Student: The target is the head-tail adaptor protein: MTKAINPSRMRFRIEFGKEKATDQFNPNTGKPIKGFVPEFERWAGQWSLTQTQQITLAGAGITKAVVFFIRHDSNITDEYEIRKDGDIFTIHSIAYDDGLTADGFDLITCQKVVKHS

The starting minibinder is: SEAEELLRMVETLFRDTMRAAERALREGADEKEIAFLLLQLSIMYDALEDKIAGGEVDSEELRREVERLRRMPRSEEFVAAAERFFHRFANQ

Predicted structure:
Amino acid sequence: MTKAINPSRMRFRIEFGKEKATDQFNPNTGKPIKGFVPEFERWAGQWSLTQTQQITLAGAGITKAVVFFIRHDSNITDEYEIRKDGDIFTIHSIAYDDGLTADGFDLITCQKVVKHS
Amino acid sequence: SEAEELLRMVETLFRDTMRAAERALREGADEKEIAFLLLQLSIMYDALEDKIAGGEVDSEELRREVERLRRMPRSEEFVAAAERFFHRFANQ
């Protein structure tokens, strides 16, 4: 059984970016179309939450939670959104490694955005 | 063995941290902040157990930090400090 966080579990890329109004308009409403604009990417892994962990988060009002881990990068803050495989996630919390070694990982707890319309 | 002793020390710290978090919630702490800390704590605790069992930790440093944390008052600050401890040692 392997519970360790290590580079071999970082098998996909996630994009960090911000939602911005574009120069395109919705012809039905006349409003600018908003979209995710990527700024950079990082290799990431995903922590598989236990059912108990998911229930704890749901009890606090956080559903569809996902935890990514990345190489430590203090420039990444909760002002960013994440895109993975077309899905958008909002960042709720980042647990930063303390930076004492070069090989640390940050944990990003985020919530998948569910579109209604 | 040394691994078994370290595992017991770390398990005790983990349980003390869980109790401190539960008390903080009853005393009006922010549920979301505590939920994030508990999630992060449990993830890092699981990862640290693997490292200790595999002999992949600095035993002397780990013991020193556990003893430092044991002396802290059981507060929200203690919960956060314990999460950072688990994070630090699980990432090695």
């Amino acid at each position: 059984m392997t519970k360790a966080i290590n580079p071999s579990r970082m098998r996909f890329r996630i994009e960090f970016g911000k939602e911005k109004a574009t120069d395109q308009f919705n012809p039905n409403t006349g409003k600018p179309i908003k979209g995710f604009v990527p700024e950079f990417e990082r290799w990431a892994g995903q922590w598989s939450l236990t059912q108990t962990q998911q229930i704890t988060l749901a009890g606090a009002g956080i559903t569809k939670a996902v935890v990514f881990f990345i190489r430590h990068d203090s420039n990444i803050t909760d002002e960013y959104e994440i895109r993975k495989d077309g899905d958008i996630f909002t960042i709720h919390s980042i647990a930063y490694d303390d930076g004492l070694t070069a090989d640390g990982f940050d944990l990003i707890t985020c919530q998948k955005v569910v579109k209604h319309s | 063995s040394e691994a078994e002793e370290l595992l017991r020390m770390v398990e005790t710290l983990f349980r003390d941290t869980m109790r401190a978090a539960e008390r903080a919630l009853r005393e009006g702490a922010d549920e979301k902040e505590i939920a994030f800390l508990l999630l992060q704590l449990s993830i890092m605790y699981d990862a640290l157990e693997d490292k200790i069992a595999g002999g992949e930790v600095d035993s002397e440093e780990l013991r020193r930090e556990v003893e430092r944390l044991r002396r802290m008052p059981r507060s929200e600050e203690f919960v956060a400090a314990a999460e950072r401890f688990f994070h630090r040692f699980a990432n090695q």

Tutor: All structures and outcomes here come from computation, not from experiment.

Student: Does H87D in the binder favour binding or disfavour it?

Tutor: It strongly disfavours it, by prediction. His87, on binder helix 4, lies against target Ala95 and Asp97 and hydrogen-bonds to the backbone of Phe105. With aspartate, no reliable complex emerges. Losing the ring and putting a negative charge beside Asp97 may both hurt.

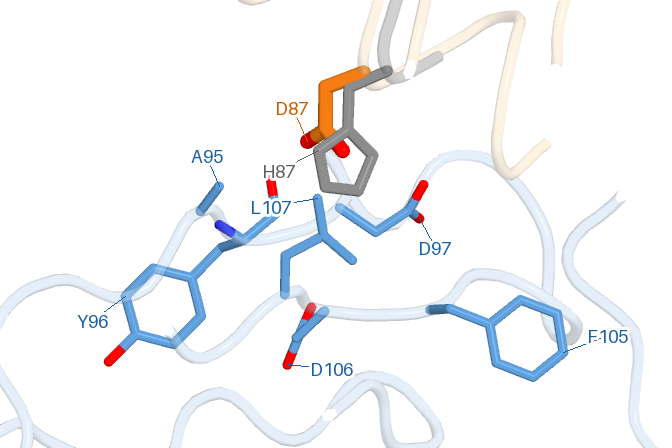
H87D is overlaid on the earlier design's pose, with the old side chain gray, the new one orange and target residues, including Ala95, Asp97 and Phe105, blue. Dashes in these pictures mark polar contacts in a single prediction; the text counts only contacts that most of the models share.

Student: What would you expect from R88N?

Tutor: Expect weaker binding. Binder Arg88, also on helix 4, only grazes target Asp98, yet the variant's placement becomes uncertain. A positive charge may help near this acidic loop. The starting design remains the parent sequence.

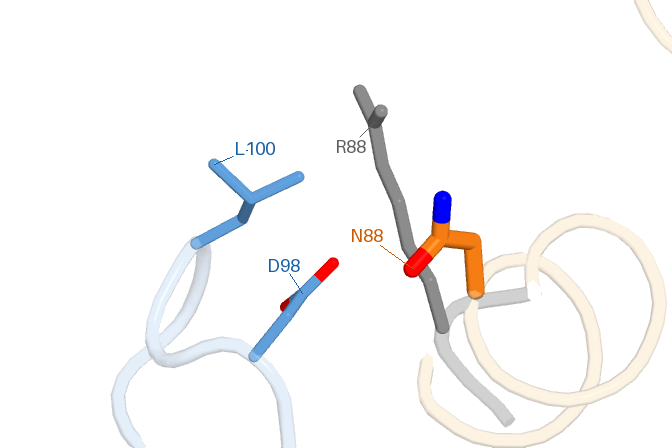
R88N is shown near target Asp98 and Leu100.

Student: Would you keep the variant with K32W and I43Y, or drop it?

Tutor: Drop it; predicted binding suffers badly. On binder helix 2, Lys32 skims target Ala60, while Ile43 nestles against target Trp47, Val67 and Leu107. The variant has no dependable binding mode. Tyrosine may crowd that hydrophobic patch, though either change could be responsible.

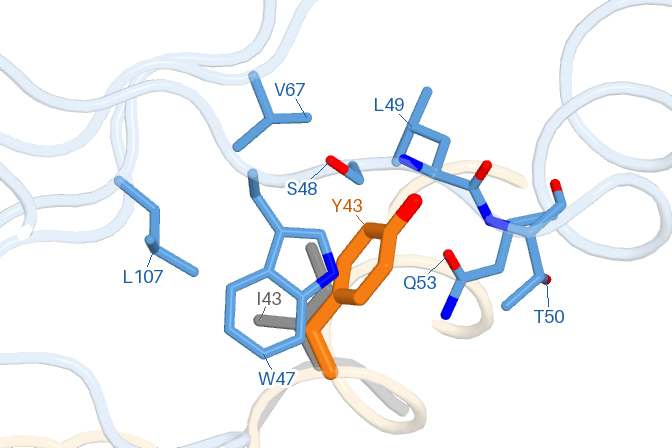
I43Y is overlaid on the earlier design's pose beside target Trp47, Val67 and Leu107.

Student: Do E31P and F36I together favour binding?

Tutor: They do in the model, and this becomes the parent sequence. On binder helix 2, Ile36 keeps phenylalanine's contacts with target Ile62, Ser93 and Thr109, but not His92. Position 31 brushes target Ala60 before and after. Among other shifts, binder Leu39 trades target Thr109 for Leu49, and binder Gln40 hydrogen-bonds to Thr109. The smaller side chain may seat the helix better, or proline may steady its start.

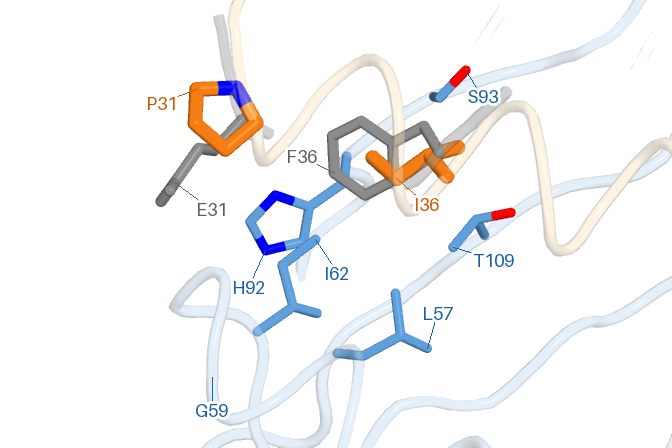
F36I and E31P are shown with target Ile62, His92, Ser93 and Thr109.

Student: What should I expect from K32E with H87Q?

Tutor: Expect much weaker binding. In the parent sequence, binder Lys32 meets target Ile62, and binder His87 rests on target Ala95, Tyr96 and Asp97 while bonding to the Phe105 backbone. The variant cannot be placed with confidence. Glutamine may be a poor substitute for the ring, but the charge reversal at 32 could matter too.

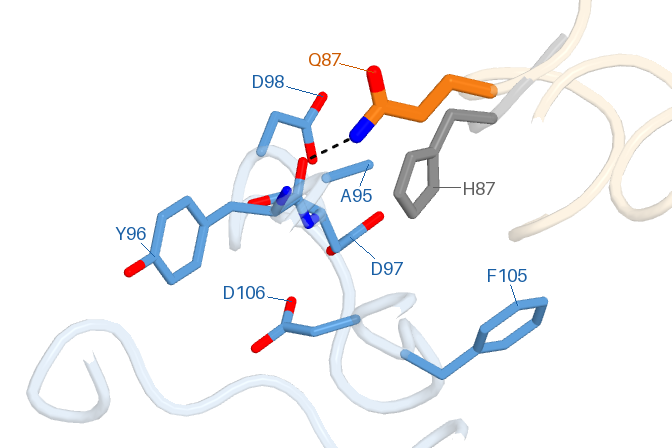
H87Q is shown beside target Ala95, Tyr96, Asp97 and Phe105.

Student: Would you keep Q40S with H87E?

Tutor: Drop it; modelled binding falls sharply, with no convincing complex. Serine may be too short for the hydrogen bond between binder Gln40 and target Thr109, while glutamate replaces the histidine ring with an acid near target Asp97. Their separate costs are unknown.

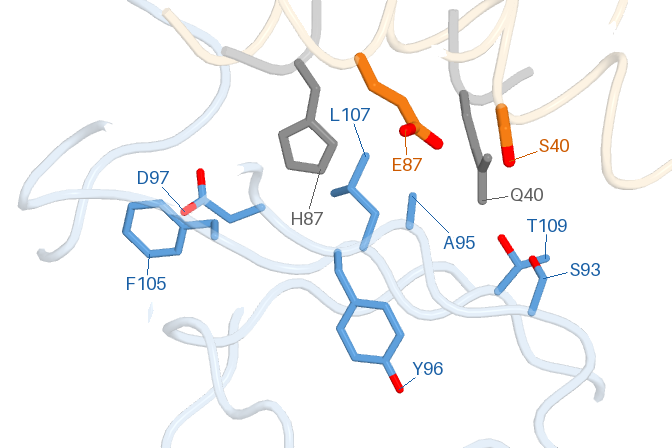
H87E and Q40S are shown with target Ser93, Asp97, Phe105 and Thr109.

Student: Do I43M and M44F favour binding or disfavour it?

Tutor: They are predicted to disfavour it. Binder Met43 keeps isoleucine's partners and adds target Leu49; binder Phe44 keeps target Leu107 and adds Ala95. However, binder Gln40 loses its hydrogen bond to target Thr109. The added bulk may disturb helix 2, so touching more residues need not mean fitting better.

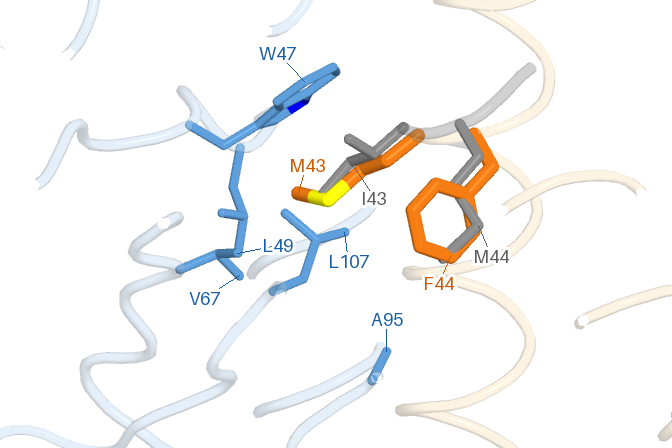
I43M and M44F are shown with target Trp47, Leu49, Ala95 and Leu107.

Student: What would you expect if E83H were applied?

Tutor: Expect stronger binding, and the change joins the parent sequence. On binder helix 4, either residue only grazes target Ala95. Elsewhere, binder Asp46 meets target Lys3, and binder Asp50 gains hydrogen bonds to target Thr2 and the Lys3 backbone, while binder Gln40 loses its bond to target Thr109. The local contacts don't explain the gain, which may be indirect.

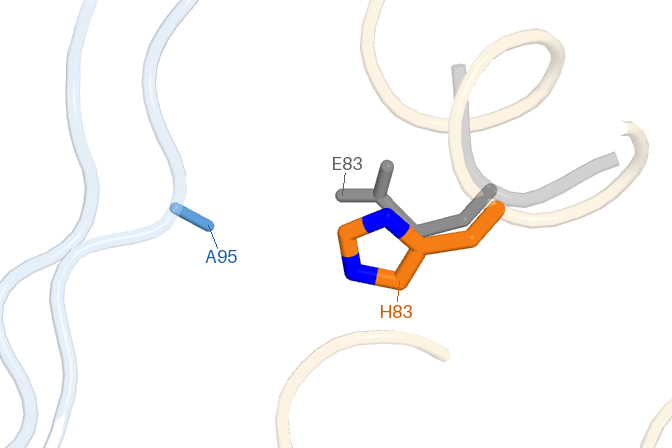
E83H is shown near target Ala95.

Student: Would you keep or drop D46E with A90I?

Tutor: Keep it as the parent sequence; predicted binding improves. On binder helix 2, Glu46 retains aspartate's contacts with target Lys3 and Trp47 and adds a salt bridge to Lys3, plausibly through its longer reach. On helix 4, Ile90 brushes target Ile5, where alanine has no steady partner. Binder His87 loses a backbone bond to target Tyr96, and binder Asn91 its packing against target Phe105. Either change could supply the gain.

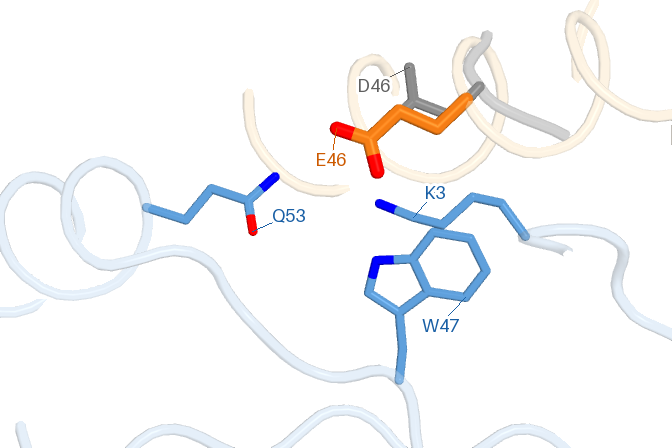
D46E is shown with target Lys3, Trp47 and Gln53.

Student: Do E46D and D50R favour binding?

Tutor: They strongly disfavour it in the model. Binder Asp46 loses the salt bridge and only skims target Trp47. Binder Asp50 lies along target Thr2, Lys3 and Ala4, bonding to the backbone of the latter two, whereas arginine just reaches Thr2. A carboxylate can accept hydrogen bonds from backbone amides; arginine cannot, and Lys3 may repel it.

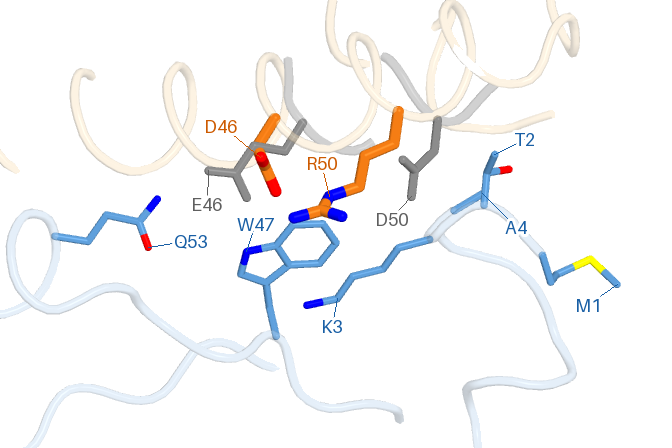
D50R and E46D are shown with target Thr2, Lys3, Ala4 and Trp47.

Student: What would you expect from A47I?

Tutor: Expect weaker binding. Binder Ala47, on helix 2, sits against target Trp47. Isoleucine also reaches target Ile5, but binder Asp50 loses its packing against target Lys3 and its bond to the Ala4 backbone. The branched side chain may push the target's N-terminal segment away.

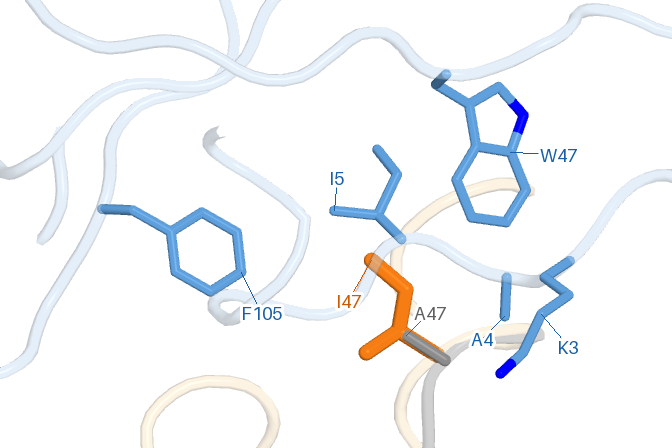
A47I is shown with target Lys3, Ala4, Ile5 and Trp47.

Student: Would you keep I43V with H83N?

Tutor: Drop it; computed binding suffers greatly. Binder Ile43 spans target Trp47 and Val67, while the shorter valine reaches only Trp47. Binder Asn83 loses histidine's faint contact with target Ala95. An underfilled hydrophobic patch is a plausible cause, though the changes aren't separated.

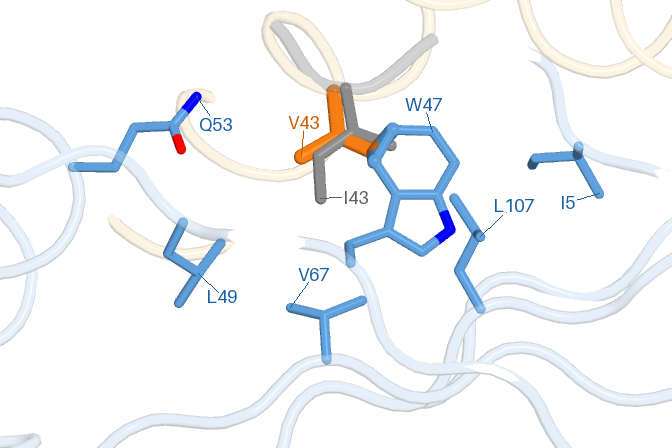
I43V is shown with target Trp47, Val67 and Leu107.

Student: Do K32Y and I43Y favour binding or disfavour it?

Tutor: They heavily disfavour it, by prediction. In the parent sequence, binder Lys32 touches target Ile62 and hydrogen-bonds to His92, while binder Ile43 covers target Trp47 and Val67. The variant finds no reliable placement. Crowding at 43 would fit both variants containing I43Y, but each also puts an aromatic residue at 32.

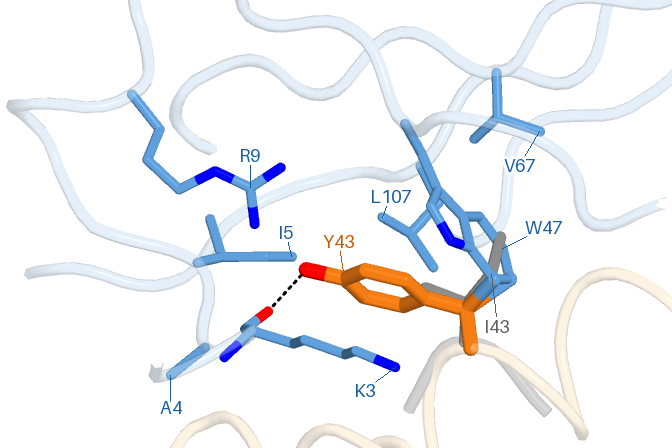
I43Y is shown with target Ile5, Trp47, Val67 and Leu107.

Student: What should I expect from I90V with N91L?

Tutor: Expect weaker binding. Asn91, in the binder's terminal loop, hydrogen-bonds to target Asp97 and the Phe105 backbone. Leucine keeps a backbone bond to Phe105 and lies against target Ile5, Phe105 and Leu107, while binder Gln92 takes over bonding to Asp97. Position 90 still grazes Ile5. Farther away, binder Glu46 and Asp50 lose contacts with the target's N-terminal segment, which may outweigh the new packing.

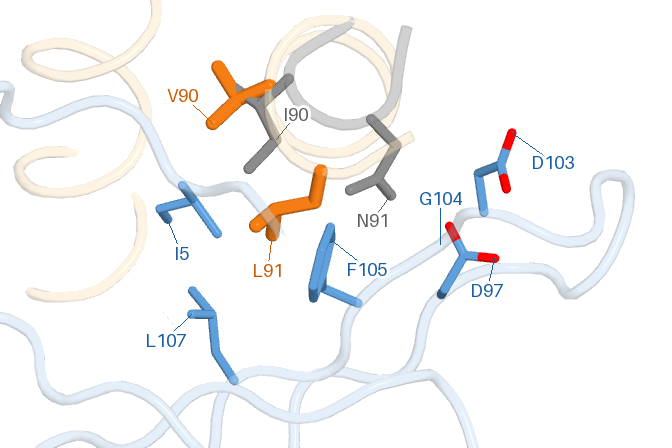
N91L and I90V are shown with target Ile5, Asp97, Phe105 and Leu107.

Student: Would you keep the A47S variant or drop it?

Tutor: Keep it; modelled binding improves, making this the parent sequence. Binder Ser47 retains alanine's contact with target Trp47, adds Ala4 and hydrogen-bonds to the Ile5 backbone, although binder Glu46 stops packing against target Lys3. Unlike isoleucine, serine seems small enough to fit, and its hydroxyl gives the target's backbone a partner.

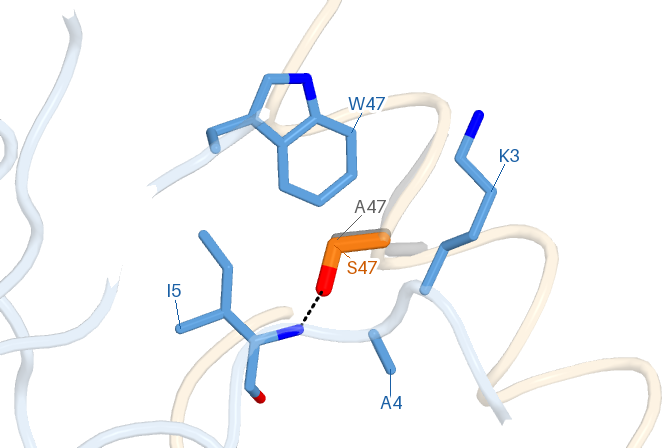
A47S is shown with target Ala4, Ile5 and Trp47.

Student: Does E60A favour binding or disfavour it?

Tutor: Neither, the prediction suggests. This position on binder helix 3 has no lasting target contact as glutamate or alanine. The parent sequence keeps Glu60.

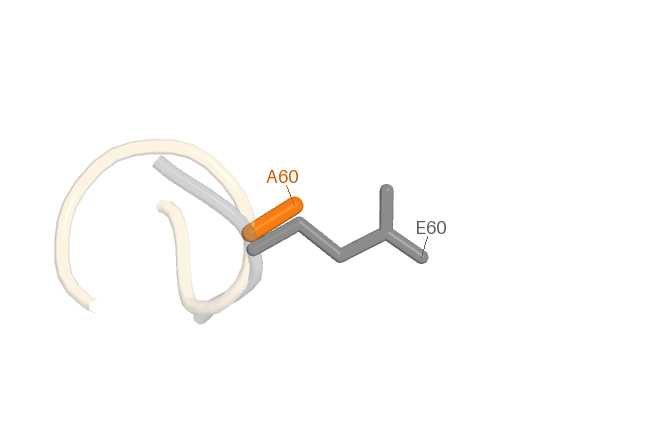
E60A is shown with no target residue close enough to be drawn.

Student: What would you expect from A35L with I36V?

Tutor: Expect far weaker binding. Binder Ala35 lightly touches Thr56, Leu57 and Ala60 on a target helix, whereas leucine meets only Thr56. Binder Val36 keeps target Thr109 but loses Ile62 and Ser93. Extra bulk at one position may lift helix 2 while too little at the next leaves a gap.

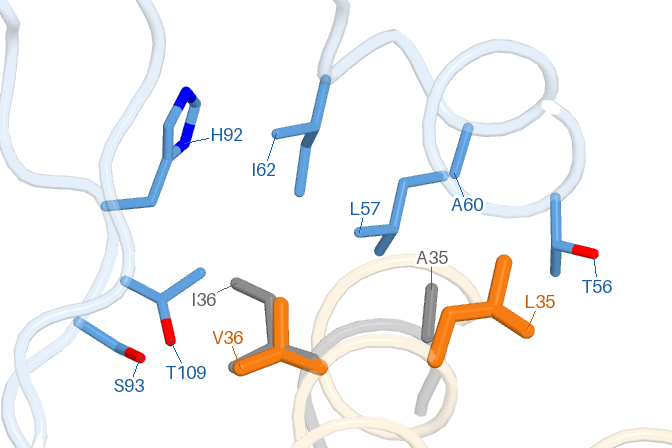
I36V and A35L are shown with target Thr56, Ile62, Ser93 and Thr109.

Student: Would you keep I90V on its own?

Tutor: Drop it; predicted binding suffers. Binder Ile90 brushes target Ile5 and Phe105, while valine settles against Ile5 alone. Binder Asn91 also trades packing against target Asp103 for Phe105. These small shifts don't clearly explain the loss.

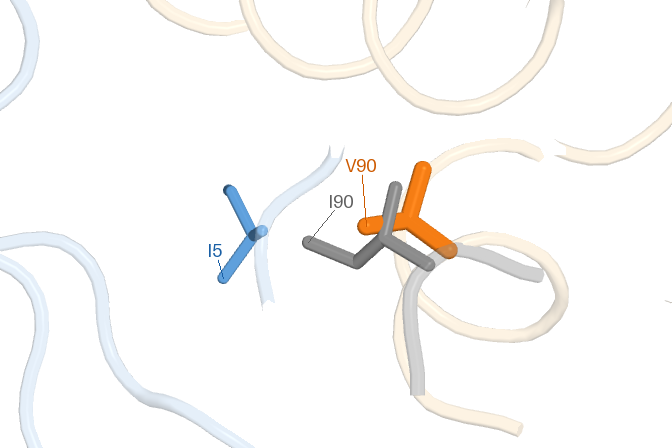
I90V is shown near target Ile5.

Student: Do K32H and L39R favour binding?

Tutor: They strongly disfavour it in the model, leaving no trustworthy complex. In the parent sequence, binder Lys32 touches target Ile62, and binder Leu39 sits among target Leu49, Gln53, Leu57 and Val67. Burying arginine's charge in that mostly hydrophobic site is probably costly, though K32H may contribute.

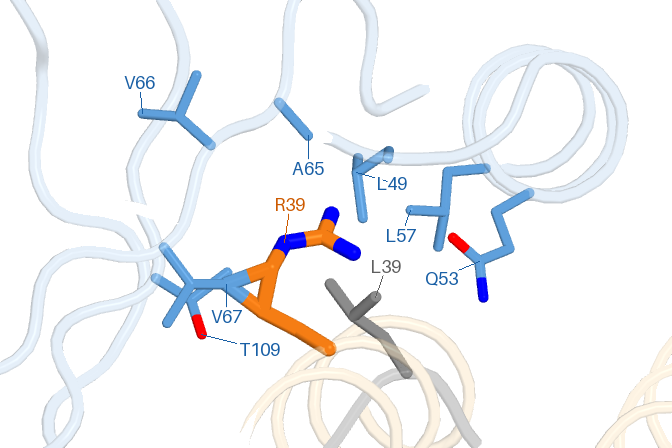
L39R is shown with target Leu49, Gln53, Leu57 and Val67.

Student: Which design ranks best overall?

Tutor: The one carrying E31P, F36I, D46E, A47S, E83H and A90I. It ranks far above the start, with a confidently predicted interface.

Its sequence is: SEAEELLRMVETLFRDTMRAAERALREGADPKEIAILLLQLSIMYESLEDKIAGGEVDSEELRREVERLRRMPRSEEFVAAAHRFFHRFINQ

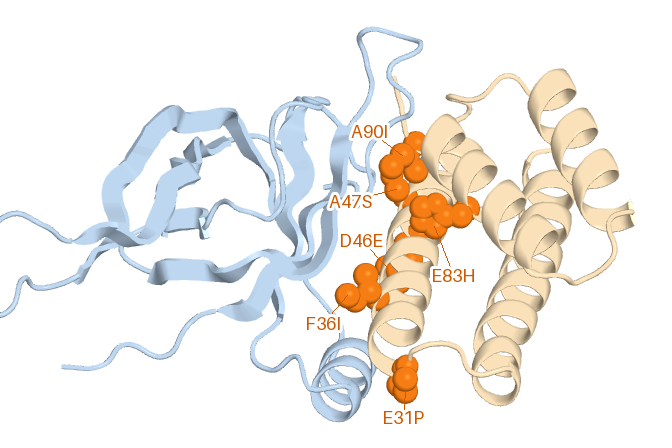
The whole final complex is shown with the target pale blue, the binder pale orange and side chains that differ from the start as orange spheres.

Student: What does this target want from a binder?

Tutor: The predictions favour medium-sized aliphatic side chains along binder helix 2: Ile36 against target Ile62, Leu39 against target Leu49 and Leu57, and Ile43 against target Trp47 and Val67. Beside them, binder Met44 covers target Leu107, and binder Gln40 hydrogen-bonds to target Ser93.

They also favour polar partners for the target's loops. On the binder, a small hydroxyl at 47 and an aspartate at 50 hold the target backbone from Lys3 to Ile5, while binder His87 and Asn91 engage target Asp97 and the Phe105 backbone. At the binder's edges, histidine is preferred to glutamate at 83, and isoleucine to valine at 90.

They argue against an acid at binder position 87, asparagine in place of Arg88, and branched bulk at 47. Charge at 39, arginine at 50, leucine at 35 or 91, resizing Ile43 and replacing Lys32 also look unfavourable, though that evidence comes only from paired changes.